Researcher: The target is a winged helix-turn-helix transcriptional regulator from Gordonia.

Target sequence: MTDRTTRDHAYLDSDLGFLLARGSATLSRATNAALVPVGLKVRAYSVLAAVCDEPDGATQRRLATTVGLDPSQIVALVDELEGRGLVVRTVDPADRRNKLISVTAEGIRLADKASRISAQVSAEHFPDVPAKDLATMRRVLRLLGE

Starting antibody Fv, numbered sequentially along each chain: VH: EVQLQQSGPVLVKPGASVKISCKASGYDFTDFAMHWVRQSNGKSLEWIGRIIPYNGIASYKHNFKDKASLTVDKSSSTAYMELHSLTSEDSAVYYCARFPLDYWGQGTTLTVSS VL: QAVVTQESALTTSPGETVTLTCRSSTGAGADNHFANWVQEKPDHLFTGLIAGTGVRLPGVPARFSGSLIGDKAALTITGAQTEDEAIYFCALNYNSRLVFGGGTKLTVL

Folding the sequences together gives this model.
Amino acid sequence: MTDRTTRDHAYLDSDLGFLLARGSATLSRATNAALVPVGLKVRAYSVLAAVCDEPDGATQRRLATTVGLDPSQIVALVDELEGRGLVVRTVDPADRRNKLISVTAEGIRLADKASRISAQVSAEHFPDVPAKDLATMRRVLRLLGE
Amino acid sequence: EVQLQQSGPVLVKPGASVKISCKASGYDFTDFAMHWVRQSNGKSLEWIGRIIPYNGIASYKHNFKDKASLTVDKSSSTAYMELHSLTSEDSAVYYCARFPLDYWGQGTTLTVSS
Amino acid sequence: QAVVTQESALTTSPGETVTLTCRSSTGAGADNHFANWVQEKPDHLFTGLIAGTGVRLPGVPARFSGSLIGDKAALTITGAQTEDEAIYFCALNYNSRLVFGGGTKLTVL
Repeated sequence: MTDRTTRDHAYLDSDLGFLLARGSATLSRATNAALVPVGLKVRAYSVLAAVCDEPDGATQRRLATTVGLDPSQIVALVDELEGRGLVVRTVDPADRRNKLISVTAEGIRLADKASRISAQVSAEHFPDVPAKDLATMRRVLRLLGE
Repeated sequence: EVQLQQSGPVLVKPGASVKISCKASGYDFTDFAMHWVRQSNGKSLEWIGRIIPYNGIASYKHNFKDKASLTVDKSSSTAYMELHSLTSEDSAVYYCARFPLDYWGQGTTLTVSS
Repeated sequence: QAVVTQESALTTSPGETVTLTCRSSTGAGADNHFANWVQEKPDHLFTGLIAGTGVRLPGVPARFSGSLIGDKAALTITGAQTEDEAIYFCALNYNSRLVFGGGTKLTVL
């Protein structure tokens, strides 16, 4: 005997695209609110973190690809971070037409604080989820984003 | 300014249920999780659970899963905790506190007396 | 079931630096144990001080700081003041749940 009634007809509950969009919106809203004490929003934090992950520096084009932003958005965010002394632009010694973005000591310290707050927000939104399920989710989401 | 205003003290008999309210003002209610905590005999704090007002999803400490029910009303920026099957051991002061525990309500004293 | 331990009481004097600690039975320095610090003043006045182990919350005096020291979360008051006399609770995150320590009563002469 099989009960396949209303649950098989919940279109949005099985739609991965919708679930990802709703999850992202929920986490971004909460994270933006939680990051107020460190003076960052999610997108600015994401760019700062991406720069921290590039010890040899990165171009704005590479950063835009990494965080999934368009060129005008990445320029504005890098300008904001530079104005706060969190990143610096230097001329690429291999190609003087390029600027490399690298993180300052203050940028690293602020990214570390922001990452802890972001992790607390994430923990609140995945209650009672086993660590192995979160690991699987990270692995699958990495496949989608790269 | 952020404020969390709780409902007043409650005196009930064992076996009753009670619903405590926590009205938020001074911020966007849906942006922050709401935690519930109790303090027994003016001593230790015990975490009860948390609700995310944006989507209504609640989670609970294991021993409170059948004792407490957390809900929200987004239109009134109010969080609720209903406590069931009360015993004298549930007598305590109950607090709401928003993530990350920065602002707390004034407390609601619950007395369960036979 | 995780147990969070704090000093039961500490005494300091105005101007001195004092450090309160918060340790879990499974090690506070284990990954994903984020500490929150809360102050309780008389008449059940609770105020958050620190989130994310080291992030000072808005309006909290600069003399308060949070850190990790070995396997413990720590709250340091640099230059304690008489109004800092209070009970200090830490809350550690365990698998998306909070566990409070027993609280430290800080006395400032």

Modeller: All structures and binding effects here are predictions, as none of these binders has been made or tested.

Researcher: What happens with light G52S and P58R? Light Gly52 makes a backbone hydrogen bond to target Gln120, and light Pro58 rests against target Pro37.

Modeller: The pair is predicted to impair binding severely, and the complex has no reliable pose. Serine may crowd a close approach to the target helix, or arginine may suit Pro37 poorly, but the two effects cannot be separated.

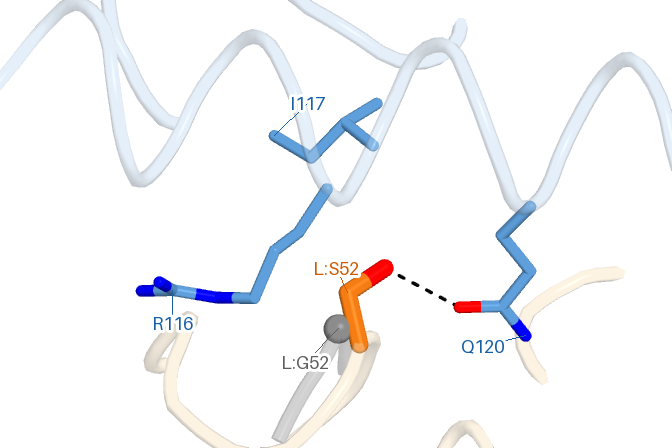
Light G52S beside target Arg116, Ile117 and Gln120, with the old side chain gray, the new one orange and target residues blue. These views use one predicted model apiece and draw its polar contacts as dashes; the text goes by what most predictions agree on, which may be fewer bonds.

Researcher: And heavy D31E with N55F? Heavy Asp31 lies against target Arg29 and Ala33, forming a salt bridge with the arginine, while heavy Asn55 has no consistent contact.

Modeller: This design is predicted to bind far more weakly, and its contacts are uncertain. Glutamate keeps the charge, so its extra length or the bulky new phenylalanine could be responsible.

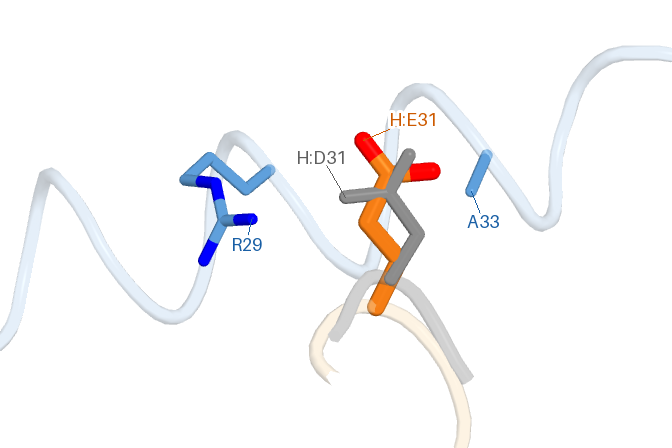
Heavy D31E near target Arg29 and Ala33.

Researcher: What about heavy F99Y with light G54L? Heavy Phe99 sits against target Gln120, Val121 and Glu124, and light Gly54 just grazes target Lys113 and Arg116.

Modeller: Together they are predicted to be very damaging, leaving the antibody's placement unclear. Both add bulk near the target, and either might crowd it.

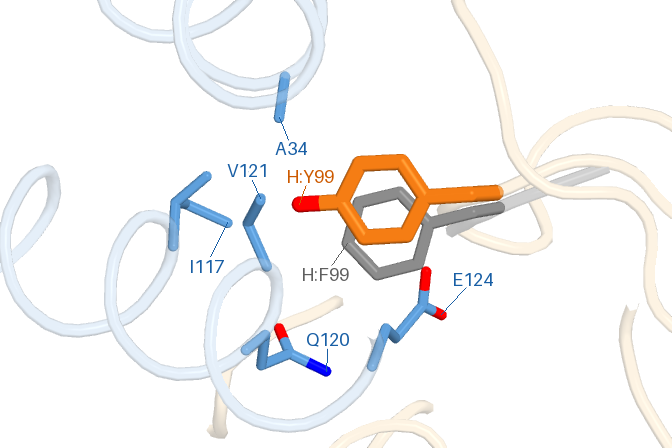
Heavy F99Y, overlaid on the earlier pose, with target Ala34, Ile117, Gln120, Val121 and Glu124.

Researcher: Heavy D31G alone removes the side chain that meets target Arg29 and Ala33. How does that fare?

Modeller: It is predicted to bind much more weakly, with no dependable pose. Glycine probably gives up useful packing along with the charge, and may loosen the loop.

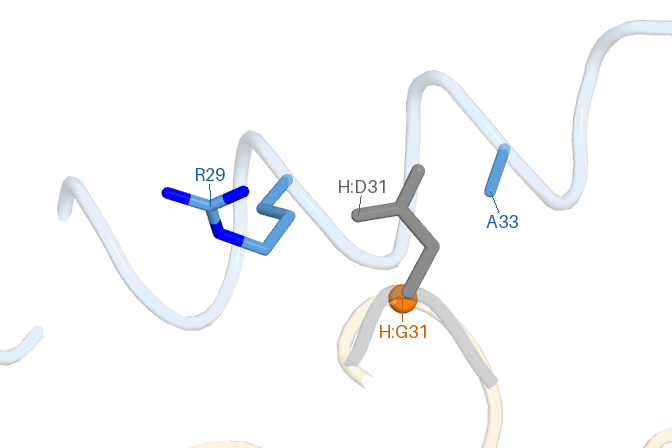
Heavy D31G alongside target Arg29 and Ala33.

Researcher: And light G52H, at the glycine whose backbone bonds to target Gln120?

Modeller: That is predicted to impair binding greatly. The new contacts cannot be trusted, but a backbone so close to the helix probably leaves no room for a ring.

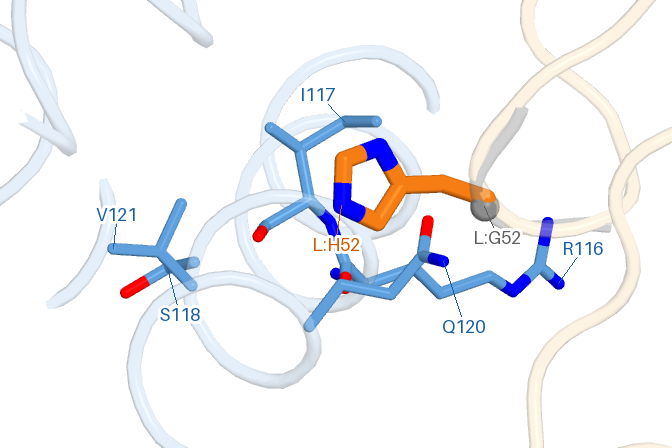
Light G52H, placed on the earlier pose, with target Arg116, Ile117, Ser118, Gln120 and Val121.

Researcher: What does heavy D31Y do, replacing the aspartate that pairs with target Arg29 and touches Ala33?

Modeller: It is predicted to be tolerated, with binding about the same, so the starting sequence remains the working design. Tyrosine still lies against both residues. Heavy Tyr54 gains a hydrogen bond to target Arg29, while light Ser96 loses one to the backbone of target Phe126. Set beside the glycine result, this suggests that the salt bridge is dispensable if a suitable side chain covers the patch.

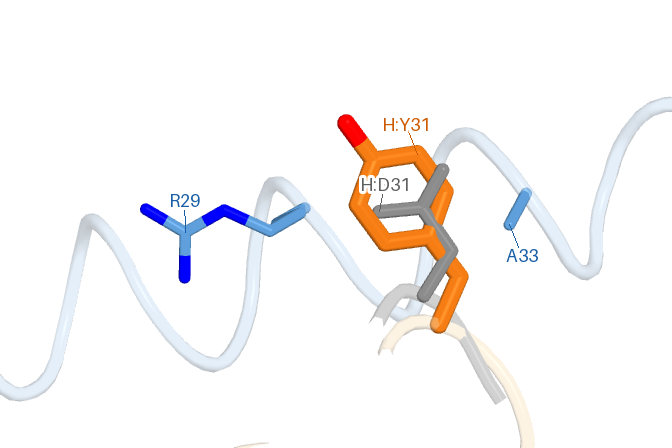
Heavy D31Y with target Arg29 and Ala33.

Researcher: How about heavy F99T, at the ring contacting target Gln120, Val121 and Glu124?

Modeller: The change is predicted to be highly damaging, and no clear binding arrangement emerges. Short, branched threonine probably cannot span the surface that phenylalanine covers.

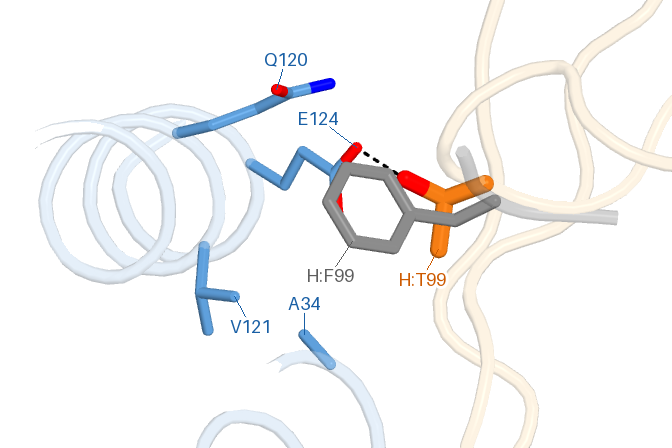
Heavy F99T among target Ala34, Gln120, Val121 and Glu124.

Researcher: Suppose heavy Y54Q comes with light G52S. Heavy Tyr54 touches target Thr26 and Arg29, and light Gly52 has its backbone bond to target Gln120.

Modeller: This design is predicted to bind more weakly, with an uncertain pose. Lost aromatic packing could contribute. Both designs containing light Ser52 fall behind, which casts suspicion on the serine, although neither isolates it.

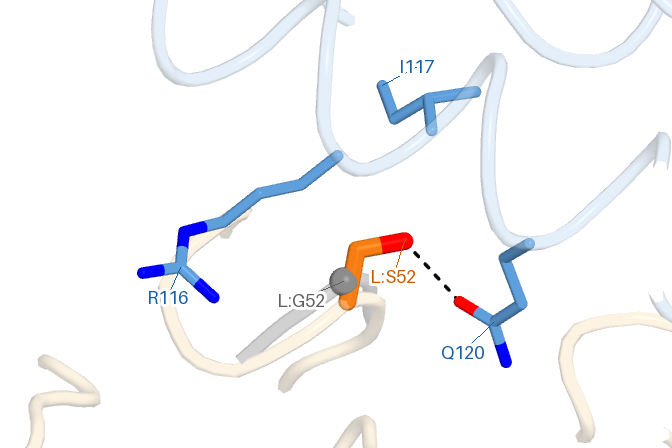
Light G52S near target Arg116, Ile117 and Gln120.

Researcher: Heavy Ile52 leans on target His125. What follows from heavy I52S?

Modeller: It is predicted to impair binding sharply. There is no trustworthy pose to inspect, but small, polar serine probably forfeits the nonpolar contact with the histidine ring.

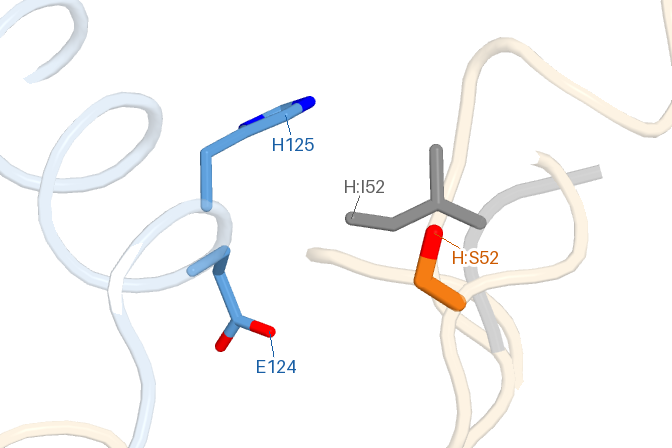
Heavy I52S beside target Glu124 and His125.

Researcher: And heavy D31F with light S96L? Heavy Asp31 meets target Arg29 and Ala33. Light Ser96 hydrogen-bonds to the target backbone at Ala123 and Phe126, and touches Pro127.

Modeller: The combination is predicted to be severely damaging, and its contacts are unresolved. Since the similar tyrosine is tolerated at heavy position 31, leucine is the likelier cause: it is bulkier than serine and has no hydroxyl for hydrogen bonding. That remains an inference.

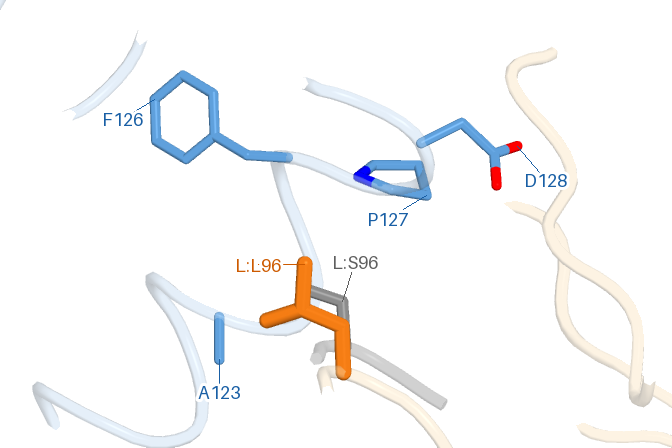
Light S96L with target Ala123, Phe126, Pro127 and Asp128.

Researcher: What about heavy F99Y by itself, adding a hydroxyl to the ring against target Gln120, Val121 and Glu124?

Modeller: The design is predicted to bind far more weakly and has no reliable placement. The hydroxyl may not fit, or may be buried without a partner. This change could account for the earlier result with light G54L, leaving that leucine's own effect unknown.

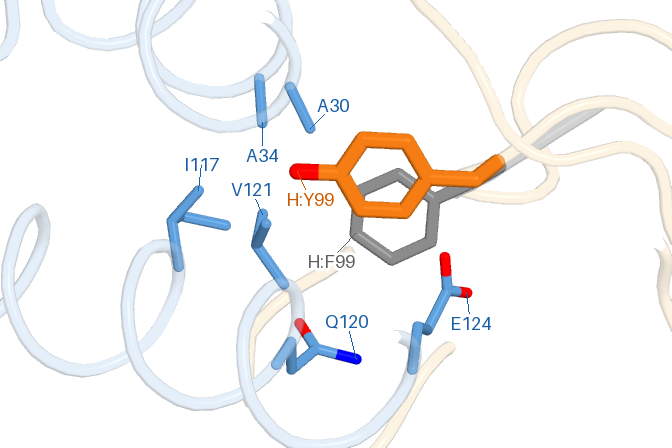
Heavy F99Y, superimposed on the earlier pose, with target Ala30, Ala34, Ile117, Gln120, Val121 and Glu124.

Researcher: Heavy I52L moves a branch in the side chain touching target His125. What is its effect?

Modeller: It is predicted to improve binding, and it enters the working design. Leucine keeps the His125 contact. Heavy Arg50 trades packing against target Glu124 for a hydrogen bond to its backbone, and reaches target Pro127. Heavy Tyr54 leaves target Arg29 and hydrogen-bonds to Thr26, while light Ser96 loses its bond to target Ala123. Leucine may preserve the nonpolar contact while letting its neighbours settle more favorably.

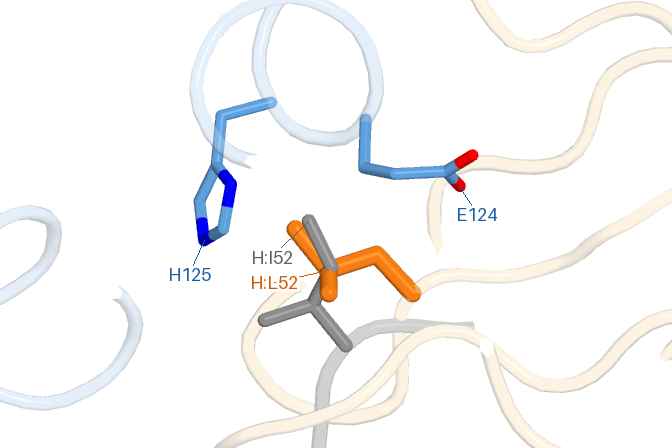
Heavy I52L next to target Glu124 and His125.

Researcher: And light G54D, where the glycine only brushes target Lys113 and Arg116?

Modeller: This design is predicted to bind more tightly and becomes the working design, retaining heavy Leu52. The aspartate rests against Lys113 and forms a salt bridge with Arg116. Its negative charge likely complements a positive patch that glycine leaves mostly unused.

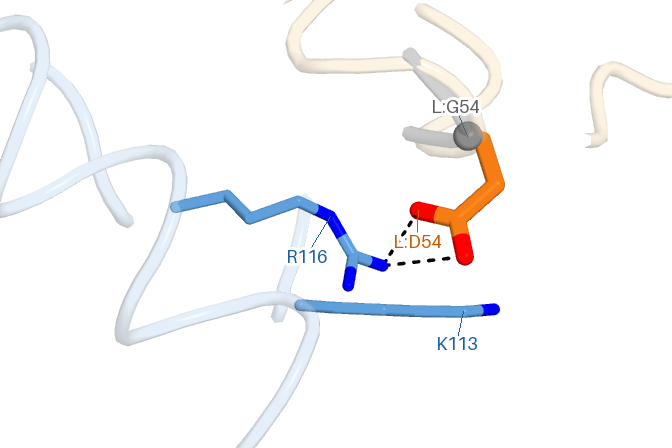
Light G54D with target Lys113 and Arg116.

Researcher: What of heavy A33P with light N93W? Heavy Ala33 contacts target Glu124, and light Asn93 makes only glancing contact with target Gln120 and Glu124.

Modeller: The pair is predicted to be advantageous, so both join the working design. Proline touches target Glu124 and His125, and tryptophan lies against Gln120 and Glu124. Heavy Leu52 also reaches target Pro127, and heavy Tyr54 reaches target His125. In exchange, heavy Asp31 leaves target Ala33, and hydrogen bonds are lost from heavy Tyr54 to target Thr26 and from light Ser96 to target Glu124. Broader packing and a stiffer loop may outweigh those losses, though neither change can be credited alone.

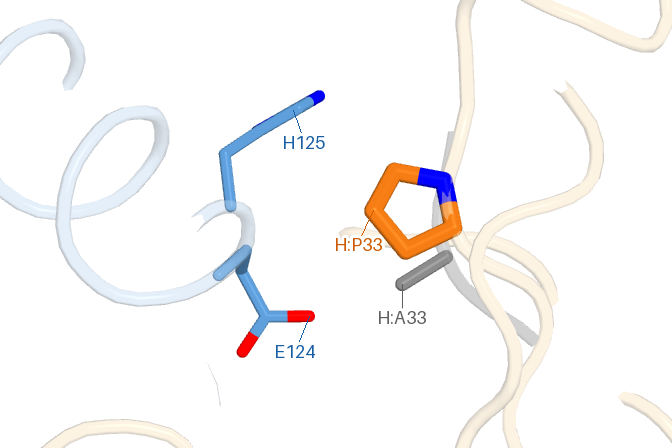
Heavy A33P beside target Glu124 and His125.

Researcher: Heavy Leu52 now touches target His125 and Pro127. How does heavy L52P fare?

Modeller: It is predicted to impair binding greatly, so leucine stays. The new proline makes no lasting target contact. Heavy Pro33 loses target His125, light Phe34 loses target Arg116, and light Trp93 shifts from target Gln120 to Ala123. Hydrogen bonds appear from heavy Thr30 to target Arg29 and from light Asn36 to target Gln120, but apparently do not compensate. Proline probably lacks the reach and may distort the loop.

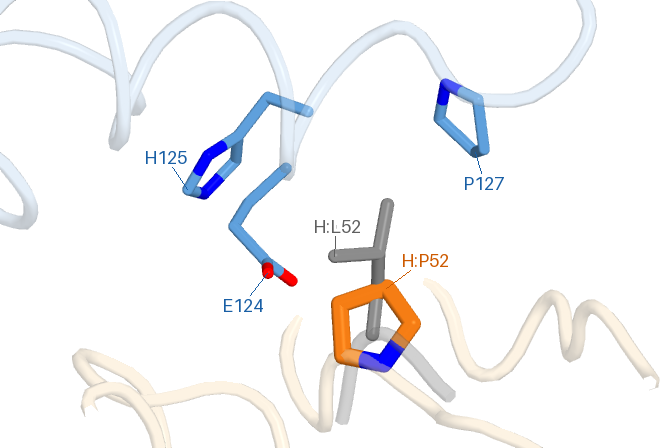
Heavy L52P near target Glu124, His125 and Pro127.

Researcher: And heavy F99N, where phenylalanine still meets target Gln120, Val121 and Glu124?

Modeller: Compared with the working design, it is predicted to bind much more weakly, with no convincing pose. As with threonine and tyrosine, the result suggests that this site prefers a wholly nonpolar ring.

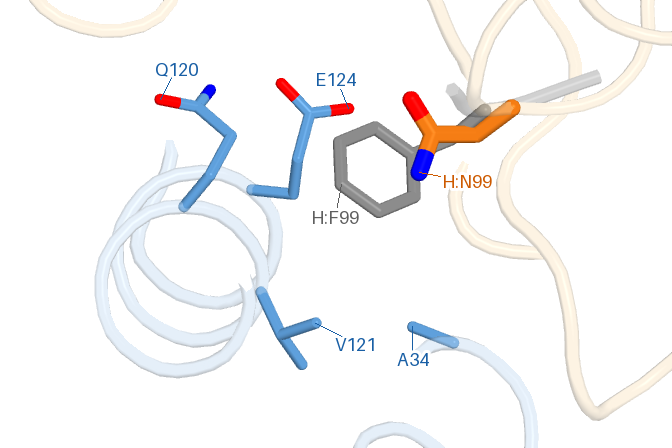
Heavy F99N, overlaid on the earlier pose, with target Ala34, Gln120, Val121 and Glu124.

Researcher: Which design is best overall?

Modeller: The one carrying heavy A33P and I52L with light G54D and N93W. It has a confidently modelled interface and is predicted to bind far more tightly than the start.

Its sequence: VH: EVQLQQSGPVLVKPGASVKISCKASGYDFTDFPMHWVRQSNGKSLEWIGRILPYNGIASYKHNFKDKASLTVDKSSSTAYMELHSLTSEDSAVYYCARFPLDYWGQGTTLTVSS VL: QAVVTQESALTTSPGETVTLTCRSSTGAGADNHFANWVQEKPDHLFTGLIAGTDVRLPGVPARFSGSLIGDKAALTITGAQTEDEAIYFCALWYNSRLVFGGGTKLTVL

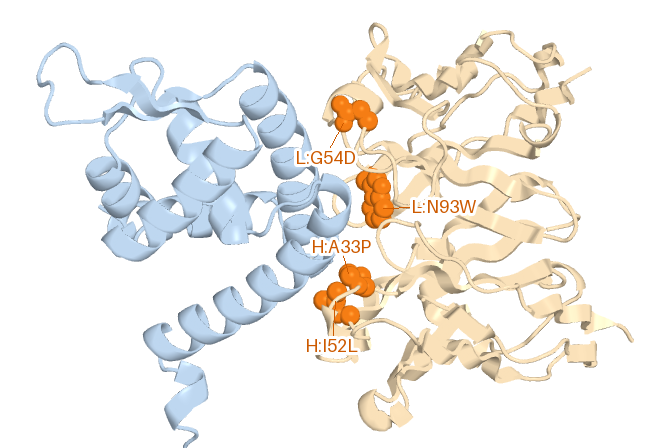
The whole final complex, with the target pale blue, the binder pale orange and side chains that differ from the start as orange spheres.

Researcher: What does this target want from a binder?

Modeller: The predictions favor close packing along target Gln120 to Pro127. That means phenylalanine at heavy 99, leucine at heavy 52 and, taken as a pair, heavy Pro33 with light Trp93. Around that core they favor complementary charges: light Asp54 with target Arg116, heavy Arg50 with target Glu124, and light Arg97 with target Asp128, although the two binder arginines are never varied. Heavy 31 appears to need a side chain against target Arg29, and either aspartate or tyrosine serves.

They argue against tyrosine or small polar residues at heavy 99, serine or proline at heavy 52, and glycine at heavy 31. They also favor keeping glycine at light 52, whose backbone bonds to target Arg116 in the final model, and, less certainly, serine at light 96.